# DUF3168 domain-containing protein: a nanobody interface, edit by edit

Target, the DUF3168 domain-containing protein from Lactobacillaceae: MASPEEDILSTVKSALKDLTVPSYFEGHKHLPALPYITISLSSVQEQHQLRTKEVIKATLAIDLYIDPAKTGQAYSIGRDMINRLQKVQGKEWWSQYNDYSLRTLQNEINGQPVLRLAFLVDYLIYSIKRGA

Starting binder, a nanobody numbered sequentially along its chain: QVQLQESGGGLVEAGGSLRLSCLGSGLFLSFKDMGWFRQAPGKEREFVASINRSGSTTNYADSVKGRFTISRDNAKNTVYLQMSSLKPEDTAVYYCAGGTDDFLAVWGQGTQVTVSS

In silico complex, binder last:
């Protein structure tokens, strides 16, 4: 039985499988060829609404790394990615997409400039198991 | 595309009853489970009730258990929430939601329920 955090992470990864850009959980041993996406859990916050129920807000860090010369393609891939993530429902726990933010950054990998689209994507996850 | 539309909200006195309906269009039976959620002003959306595809398994929030009943009529592509013994704290916008075996979530637009003292 997956925890709420494991459930949303795995479901997000599954939602991105059909993108032309591969995705990986953060901490991958070998750096893949550009472009690629990384997925990690950035934060978890308890949301207190009623005394008999718990809701958490999970913030996922989802980063697209791409050649800076392909900036237009980067934003197109990012839009497709967000459109898919907005439809995500956890497989084991009821959940709801909340919102996202984006920062565009320039990183270096092996001394080469790399464009990084750094998304933070929020999901509300309820303490309610999906069907049985 | 599947779409969900809620109806049946309104103003009711405390102790009264309302029945909410959620009409689905498209591939309604593709939903693994269906649920009702609610959101009061200034609060986060909260779970109310859920029902599996066959109707054999239901879940309720503690705050509504014994007062609300979820049911579904698959022939009419509809999920119901029968609310009784309503209290002012039940005042909220009520949303219908469905989830497939995949990662697709569908939400309705909501219906207002107001319980007056």
């Amino acid at each position: 039985m997956a925890s709420p955090e494991e459930d949303i992470l795995s479901t997000v990864k599954s939602a991105l499988k059909d993108l032309t850009v591969p995705s990986y959980f953060e901490g991958h041993k070998h750096l893949p060829a550009l472009p690629y996406i990384t997925i990690s859990l950035s934060s978890v916050q308890e949301q207190h609404q009623l005394r008999t129920k718990e809701v958490i807000k999970a913030t996922l860090a989802i980063d697209l790394y791409i050649d800076p010369a392909k900036t237009g393609q980067a934003y197109s891939i990012g839009r497709d990615m967000i459109n898919r993530l907005q439809k995500v429902q956890g497989k084991e726990w009821w959940s709801q997409y909340n919102d996202y933010s984006l920062r565009t950054l320039q990183n270096e990998i092996n001394g080469q400039p790399v464009l990084r689209l750094a998304f933070l994507v929020d999901y509300l996850i309820y303490s309610i198991k999906r069907g049985a | 595309q599947v779409q969900l539309q809620e109806s049946g909200g309104g103003l009711v006195e405390a102790g009264g009853s309302l029945r909410l309906s959620c009409l689905g269009s498209g591939l309604f039976l593709s939903f693994k489970d269906m649920g009702w959620f609610r959101q009061a002003p200034g609060k986060e959306r909260e779970f109310v009730a859920s029902i599996n595809r066959s109707g054999s398994t239901t879940n309720y929030a503690d705050s509504v258990k014994g007062r609300f009943t979820i049911s579904r009529d698959n022939a009419k592509n509809t999920v119901y929430l029968q609310m009784s013994s309503l209290k002012p704290e039940d005042t909220a916008v009520y949303y219908c939601a469905g989830g497939t075996d995949d990662f697709l979530a569908v939400w309705g637009q909501g219906t207002q329920v107001t319980v007056s003292s």

Every structure and every change in binding described here comes from computer prediction; nothing has been measured at the bench.

## The base of CDR3 and the loops beside it

The first variant carries G98->F + G99->W, two neighbouring edits at the base of CDR3. The starting design, which is the current lead, has no dependable predicted placement on the target, so the contacts of either glycine cannot be read. The pair is predicted to diminish binding, and the lead stays as it is. The variant has no trustworthy placement either. One possible reason is that two large aromatic rings crowd a stretch where glycine leaves the backbone free, but no contact confirms it.

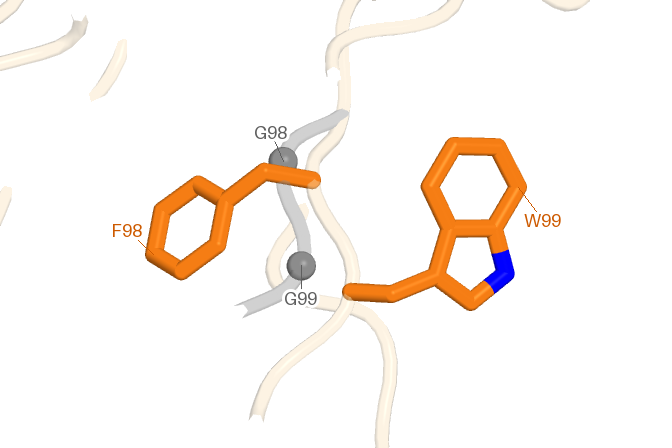
Binder edits G98->F and G99->W, with old side chains in gray and new ones in orange; no target residue, which would be blue, is close enough to be drawn. Each close-up shows one of several predicted models, with close polar atoms joined by dashes; the text counts only contacts that most of the models share.

The next variant moves to the other two loops, with D33->N in CDR1 and S50->G in CDR2. The old contacts are again unknown. Binding is predicted to diminish, and both edits are dropped. D33->N removes a negative charge and S50->G removes a small polar side chain, but without a reliable placement the loss cannot be assigned to either.

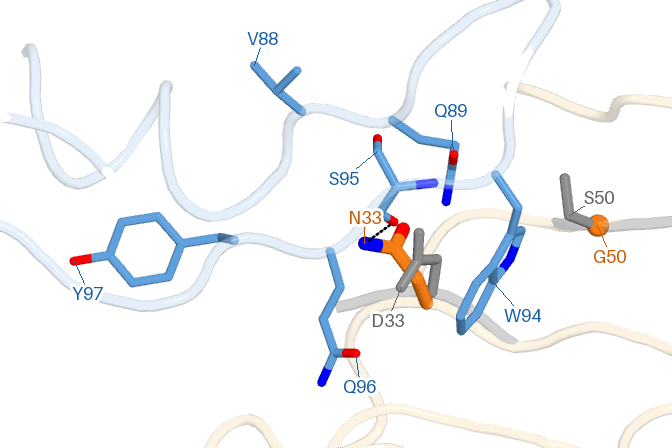
Binder edits D33->N and S50->G, near target residues V88, Q89, W94, S95, Q96 and Y97.

Further along CDR3, a variant combines L104->W + A105->S, still on the starting design and still without readable contacts for the old residues. This one, too, is predicted to diminish binding, and the lead is unchanged. Tryptophan is much bulkier than leucine and serine adds a hydroxyl to alanine, yet the model gives no settled contacts that would explain the result.

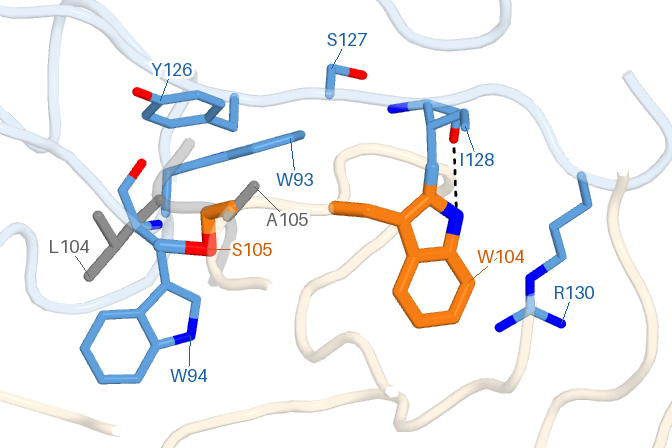
Binder edits L104->W and A105->S, near target residues W93, W94, Y126, S127, I128 and R130.

## The CDR3 tip and the CDR1 core

M34 sits in CDR1 and F103 near the tip of CDR3. The next variant is M34->V + F103->Y, and neither old residue has a contact that can be trusted. It is predicted to boost binding, so both edits are carried forward. A dependable placement now appears: Y103 lies against the target's S14 and A15, and its backbone hydrogen-bonds with the backbone of Q89, while V34 only grazes W94. With no earlier contacts to compare, the gain cannot be divided between the two edits.

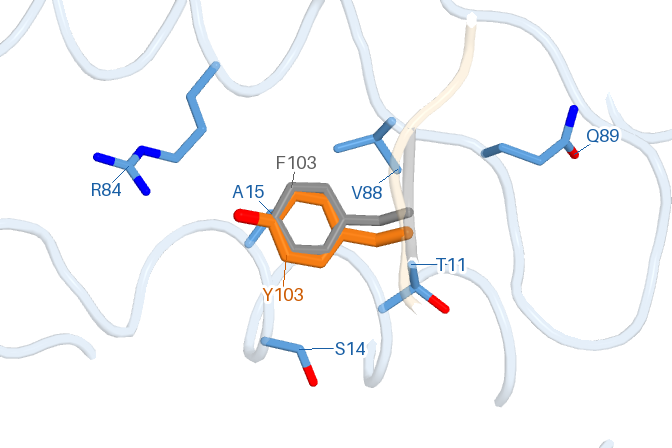
Binder edit F103->Y, near target residues T11, S14, A15, R84, V88 and Q89.

Next comes V34->M + A97->S. In the current lead, V34 in CDR1 and A97 in CDR3 both make light contact with the target's W94. The variant is predicted to diminish binding greatly, and V34 and A97 remain. The dependable placement disappears. Serine's polar hydroxyl may suit the neighbourhood of an aromatic ring less well than alanine does, though the return of methionine could be just as responsible.

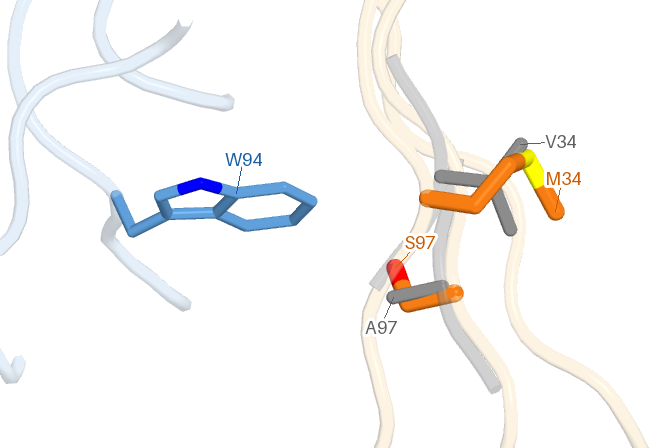
Binder edits V34->M and A97->S, near target residue W94.

Three adjacent CDR3 residues change together in Y103->F + L104->F + A105->G. Y103 holds the contacts with S14, A15 and Q89 described above; L104 rests against K87; A105 touches Q89 and shares a backbone-to-backbone hydrogen bond with K87. The predicted effect is a large loss of binding, so the lead keeps all three residues. No reliable contacts remain in the variant, and this combination alone cannot show which edit does the harm.

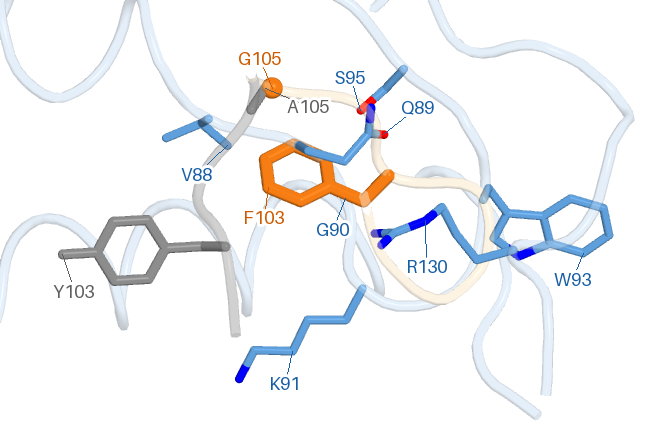
Binder edits Y103->F and A105->G, laid onto the earlier design's pose, near target residues including V88, Q89, K91, S95 and R130.

The following variant keeps A105 and instead pairs the two phenylalanines with a CDR1 edit: V34->W + Y103->F + L104->F. The old residues graze W94, lie on S14 and A15, and rest on K87, respectively. Binding is again predicted to diminish greatly, and none of the edits is kept. The placement is lost once more. Tryptophan may be too large for position 34, but L104->F is common to both this variant and the last, so the cause stays open.

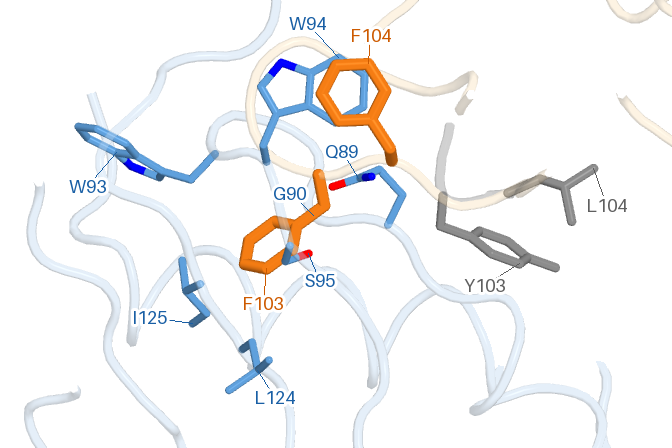
Binder edits Y103->F and L104->F, laid onto the earlier design's pose, near target residues including Q89, W93, W94, S95 and L124.

Y103->V + A105->D tests a small aliphatic side chain and an acidic one. Y103 covers S14 and A15, while A105 sits by Q89 and bonds to K87 through its backbone. The model predicts a large drop in binding, and the lead stands. Although aspartate's negative charge could in principle attract K87, no dependable contact forms. The likelier inference is that valine, smaller than tyrosine and not aromatic, covers too little of the surface around A15.

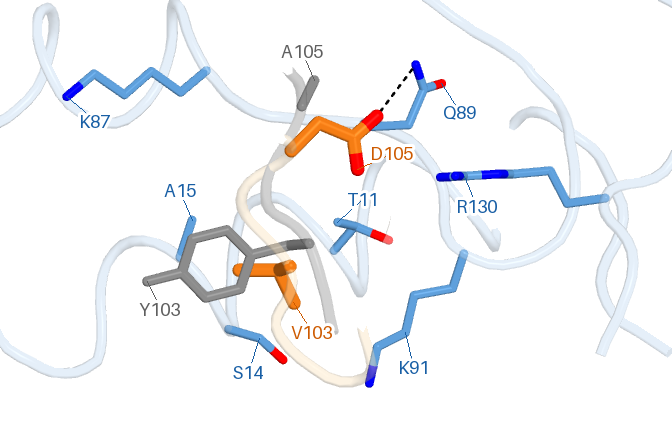
Binder edits Y103->V and A105->D, near target residues T11, S14, A15, K87, Q89, K91 and R130.

Y103->F + A105->G returns to two edits already seen, this time leaving L104 alone. The old contacts are the same as before: Y103 on S14, A15 and Q89, and A105 on Q89 and K87. Binding is predicted to be boosted greatly, and this variant becomes the current lead. F103 keeps every contact Y103 had, and G105 keeps the backbone bond to K87 but loses the touch on Q89; S50 also loses its contact with W94. The tyrosine hydroxyl is evidently not essential, but the contacts do not explain so large a gain. The comparison does isolate one thing: adding L104->F to this pair is what turns a predicted gain into a predicted loss.

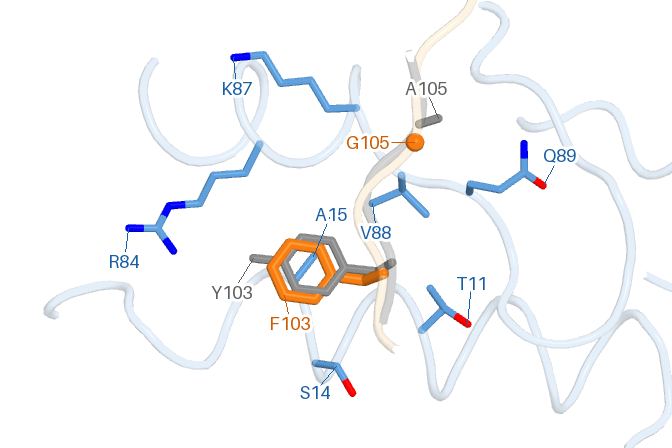
Binder edits Y103->F and A105->G, near target residues T11, S14, A15, R84, K87, V88 and Q89.

## CDR3 against the lysines, CDR1 against R130

The next variant is T100->D + L104->F, both in CDR3. T100 hydrogen-bonds to the target's R130 through its backbone, and L104 lies against K87. A large loss of binding is predicted, and the lead is unchanged. The placement fails. Since L104->F has already been shown to be costly in this same background, it may be enough to account for the result, which leaves T100->D unjudged.

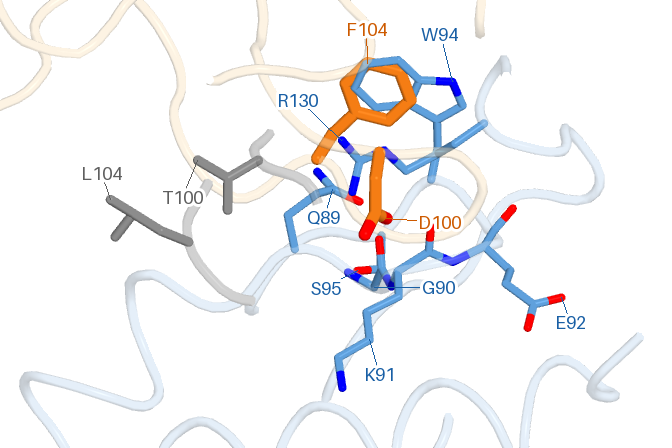
Binder edits T100->D and L104->F, laid onto the earlier design's pose, near target residues including Q89, K91, E92, W94 and R130.

N52->H + F103->V joins a CDR2 edit to one at the CDR3 tip. The side chain of N52 hydrogen-bonds to the backbone of A132, and F103 covers S14 and A15. Binding is predicted to diminish greatly, so N52 and F103 stay. H52 now leans on G131 instead, while V103 touches T11 and A15 and keeps its backbone bond with Q89. R45 and S50 even gain contacts with Q96, Y126 and W94, which do not compensate. A plausible reason is valine's smaller, non-aromatic surface, with the lost N52 bond as a possible contributor.

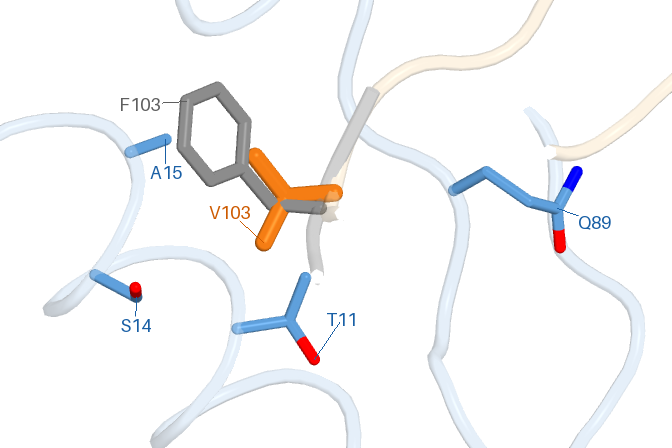
Binder edit F103->V, near target residues T11, S14, A15 and Q89.

In CDR1, D33 forms a salt bridge with the target's R130, touches W94, and hydrogen-bonds through its side chain to the backbone of G131. The next variant is D33->E + L104->I, with L104 still resting on K87. It is predicted to diminish binding greatly, and neither edit is kept. E33 reproduces all the listed contacts of D33, as fits its equal charge. I104, however, only skims K87 and Q89. The visible weakening is therefore at 104, though a subtler cost of the longer glutamate cannot be excluded.

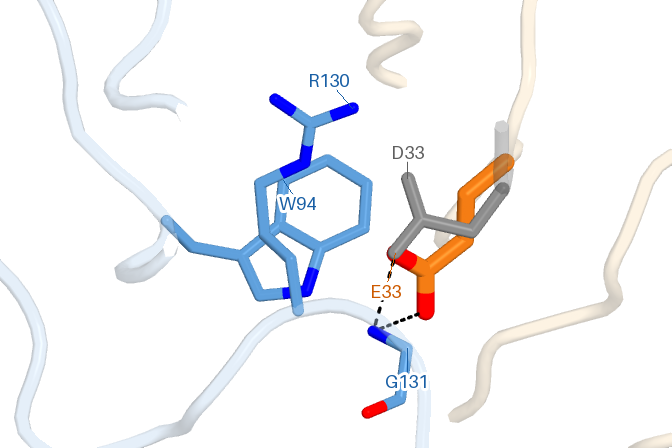
Binder edit D33->E, near target residues W94, R130 and G131.

D102->Q + F103->E changes the charge at two neighbouring CDR3 positions. D102 lightly touches T11, Q89 and K91, and F103 covers S14 and A15. The prediction is a steep fall in binding, and the lead holds. Q102 has no lasting contact, and E103 merely skims K87, giving up S14, A15 and the backbone bond with Q89. The probable reason is that a charged side chain is a poor substitute for an aromatic one beside A15.

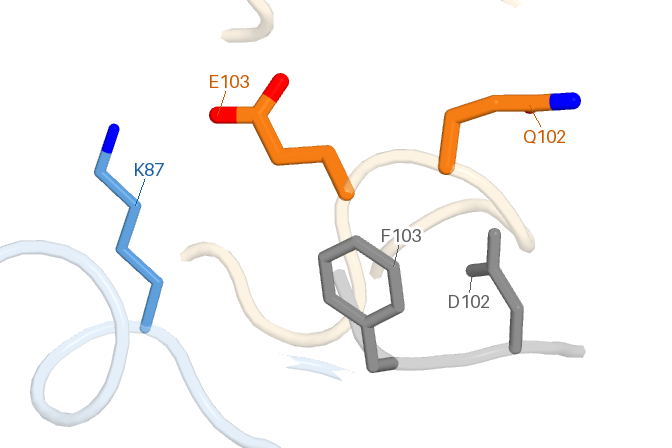
Binder edits D102->Q and F103->E, with the old binder laid onto the new pose, near target residue K87.

## All three loops together

One variant edits every loop: V34->F in CDR1, S50->A in CDR2 and L104->F in CDR3. V34 and S50 each graze W94, and L104 rests on K87. Binding is predicted to be boosted, and all three edits are carried forward. F34 still grazes W94 and F104 still rests on K87, but A50 now sits against A132, joined there by T57 and N59, and W107 gains contact with S95. K32 loses its side-chain bond to the backbone of G131. Nonpolar A50 plausibly suits A132 better than serine does. L104->F, costly by itself, is evidently tolerated alongside V34->F, S50->A or both.

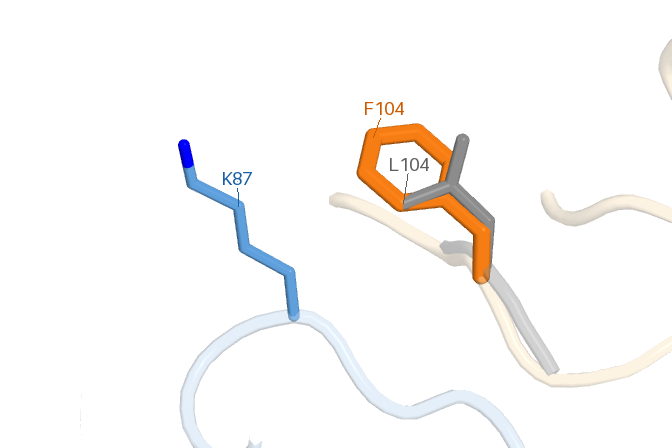
Binder edit L104->F, near target residue K87.

Back in CDR3, the next variant is G98->Q + F104->M. G98 sits lightly against Q89 and W94, and F104 lies on K87. Binding is predicted to diminish greatly, so both old residues are retained. The variant has no dependable placement. Glutamine may crowd the close approach that glycine allows, but the loss of the F104 ring is an equally open explanation.

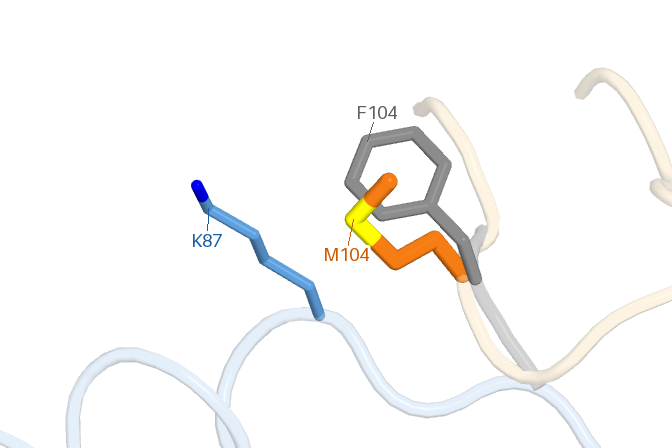
Binder edit F104->M, near target residue K87.

N52->D + F103->Y revisits CDR2 and the CDR3 tip. N52 lightly touches G131 and A132; F103 covers S14 and A15 and bonds with Q89 through its backbone. Predicted binding is essentially unchanged, and the lead stays as it is. D52 keeps a slight touch on A132. Y103 keeps all of F103's contacts and adds a hydrogen bond to R84, yet this brings no net gain. Either the bond is worth little or D52 offsets it; the pair cannot say which.

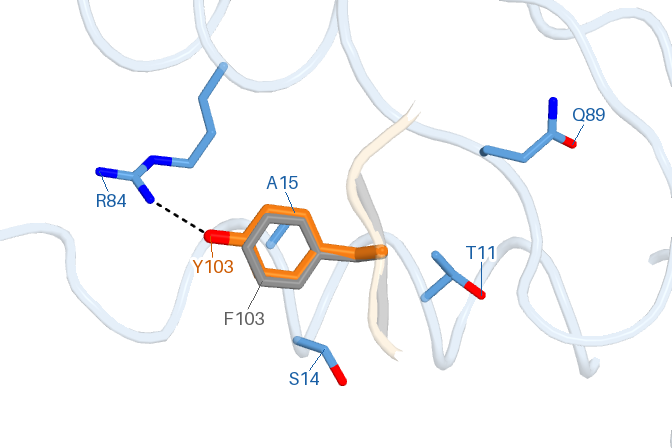
Binder edit F103->Y, near target residues T11, S14, A15, R84 and Q89.

The last variant is D33->R + F103->G. D33 holds its salt bridge with R130, and F103 its place on S14 and A15. The model predicts that binding diminishes greatly, and neither edit is kept. No reliable contacts survive. The inference is straightforward: arginine would bring positive charge towards R130, and glycine has no side chain with which to cover A15.

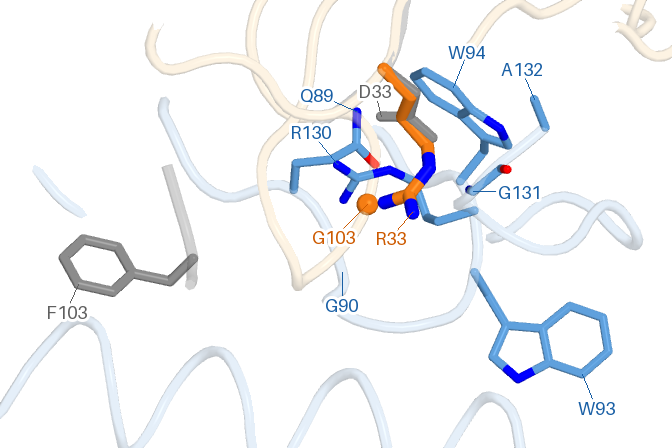
Binder edits D33->R and F103->G, laid onto the earlier design's pose, near target residues including Q89, W94, R130, G131 and A132.

## The assembled interface

The best design overall is the lead that entered that last comparison. It differs from the starting binder by M34->F + S50->A + L104->F + A105->G, with F103 back to its original identity, and it is predicted to bind far better than the start.

Final design: QVQLQESGGGLVEAGGSLRLSCLGSGLFLSFKDFGWFRQAPGKEREFVAAINRSGSTTNYADSVKGRFTISRDNAKNTVYLQMSSLKPEDTAVYYCAGGTDDFFGVWGQGTQVTVSS

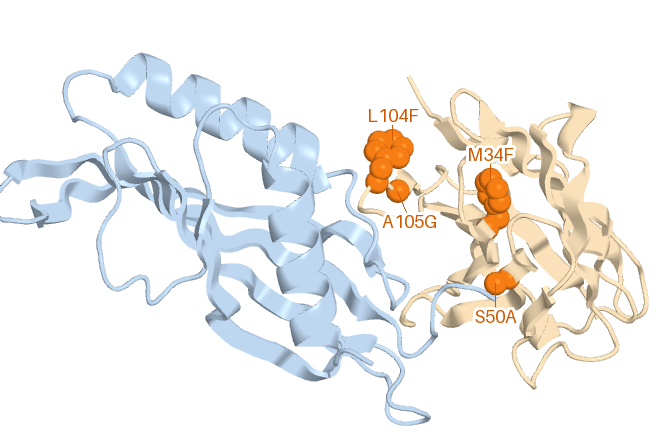
The whole predicted complex, target in pale blue and binder in pale orange, with the side chains that differ from the start as orange spheres.

## What this target wants from a binder

The predictions favor an aromatic side chain at 103, set against S14 and A15. Phenylalanine and tyrosine both serve, while valine, glutamate and glycine all accompany large predicted losses, always with a second edit present. Beside it, 104 should cover K87. Leucine does this, and phenylalanine does too, but only with the edits at 34 and 50 in place; tryptophan, isoleucine and methionine all appear in weaker variants. Glycine at 105 keeps the backbone bond to K87 and belongs to a strongly favored pair.

At 33, the predictions favor a negative charge facing R130. Aspartate is the safe choice: glutamate keeps the contacts but was tried only in a losing pair, and arginine invites repulsion. Near A132, a small nonpolar residue at 50 looks suitable, though its share of the gain is not isolated. At the base of CDR3, it is prudent to keep G98 and A97, since the larger or more polar replacements tried there all sit in losing variants.

Several framework contacts were never tested and are best preserved: F37 on W94 and Y126, R45 on Q96 and Y126, F47 on I128, and W107 on S95, Q96 and Y126. K43 lies near the target's R51, and like charges repel, so it is a reasonable position to examine next. Above all, edits here depend on their surroundings: L104->F is predicted to be harmful in one background and acceptable in another, so a single failure does not rule out a residue everywhere.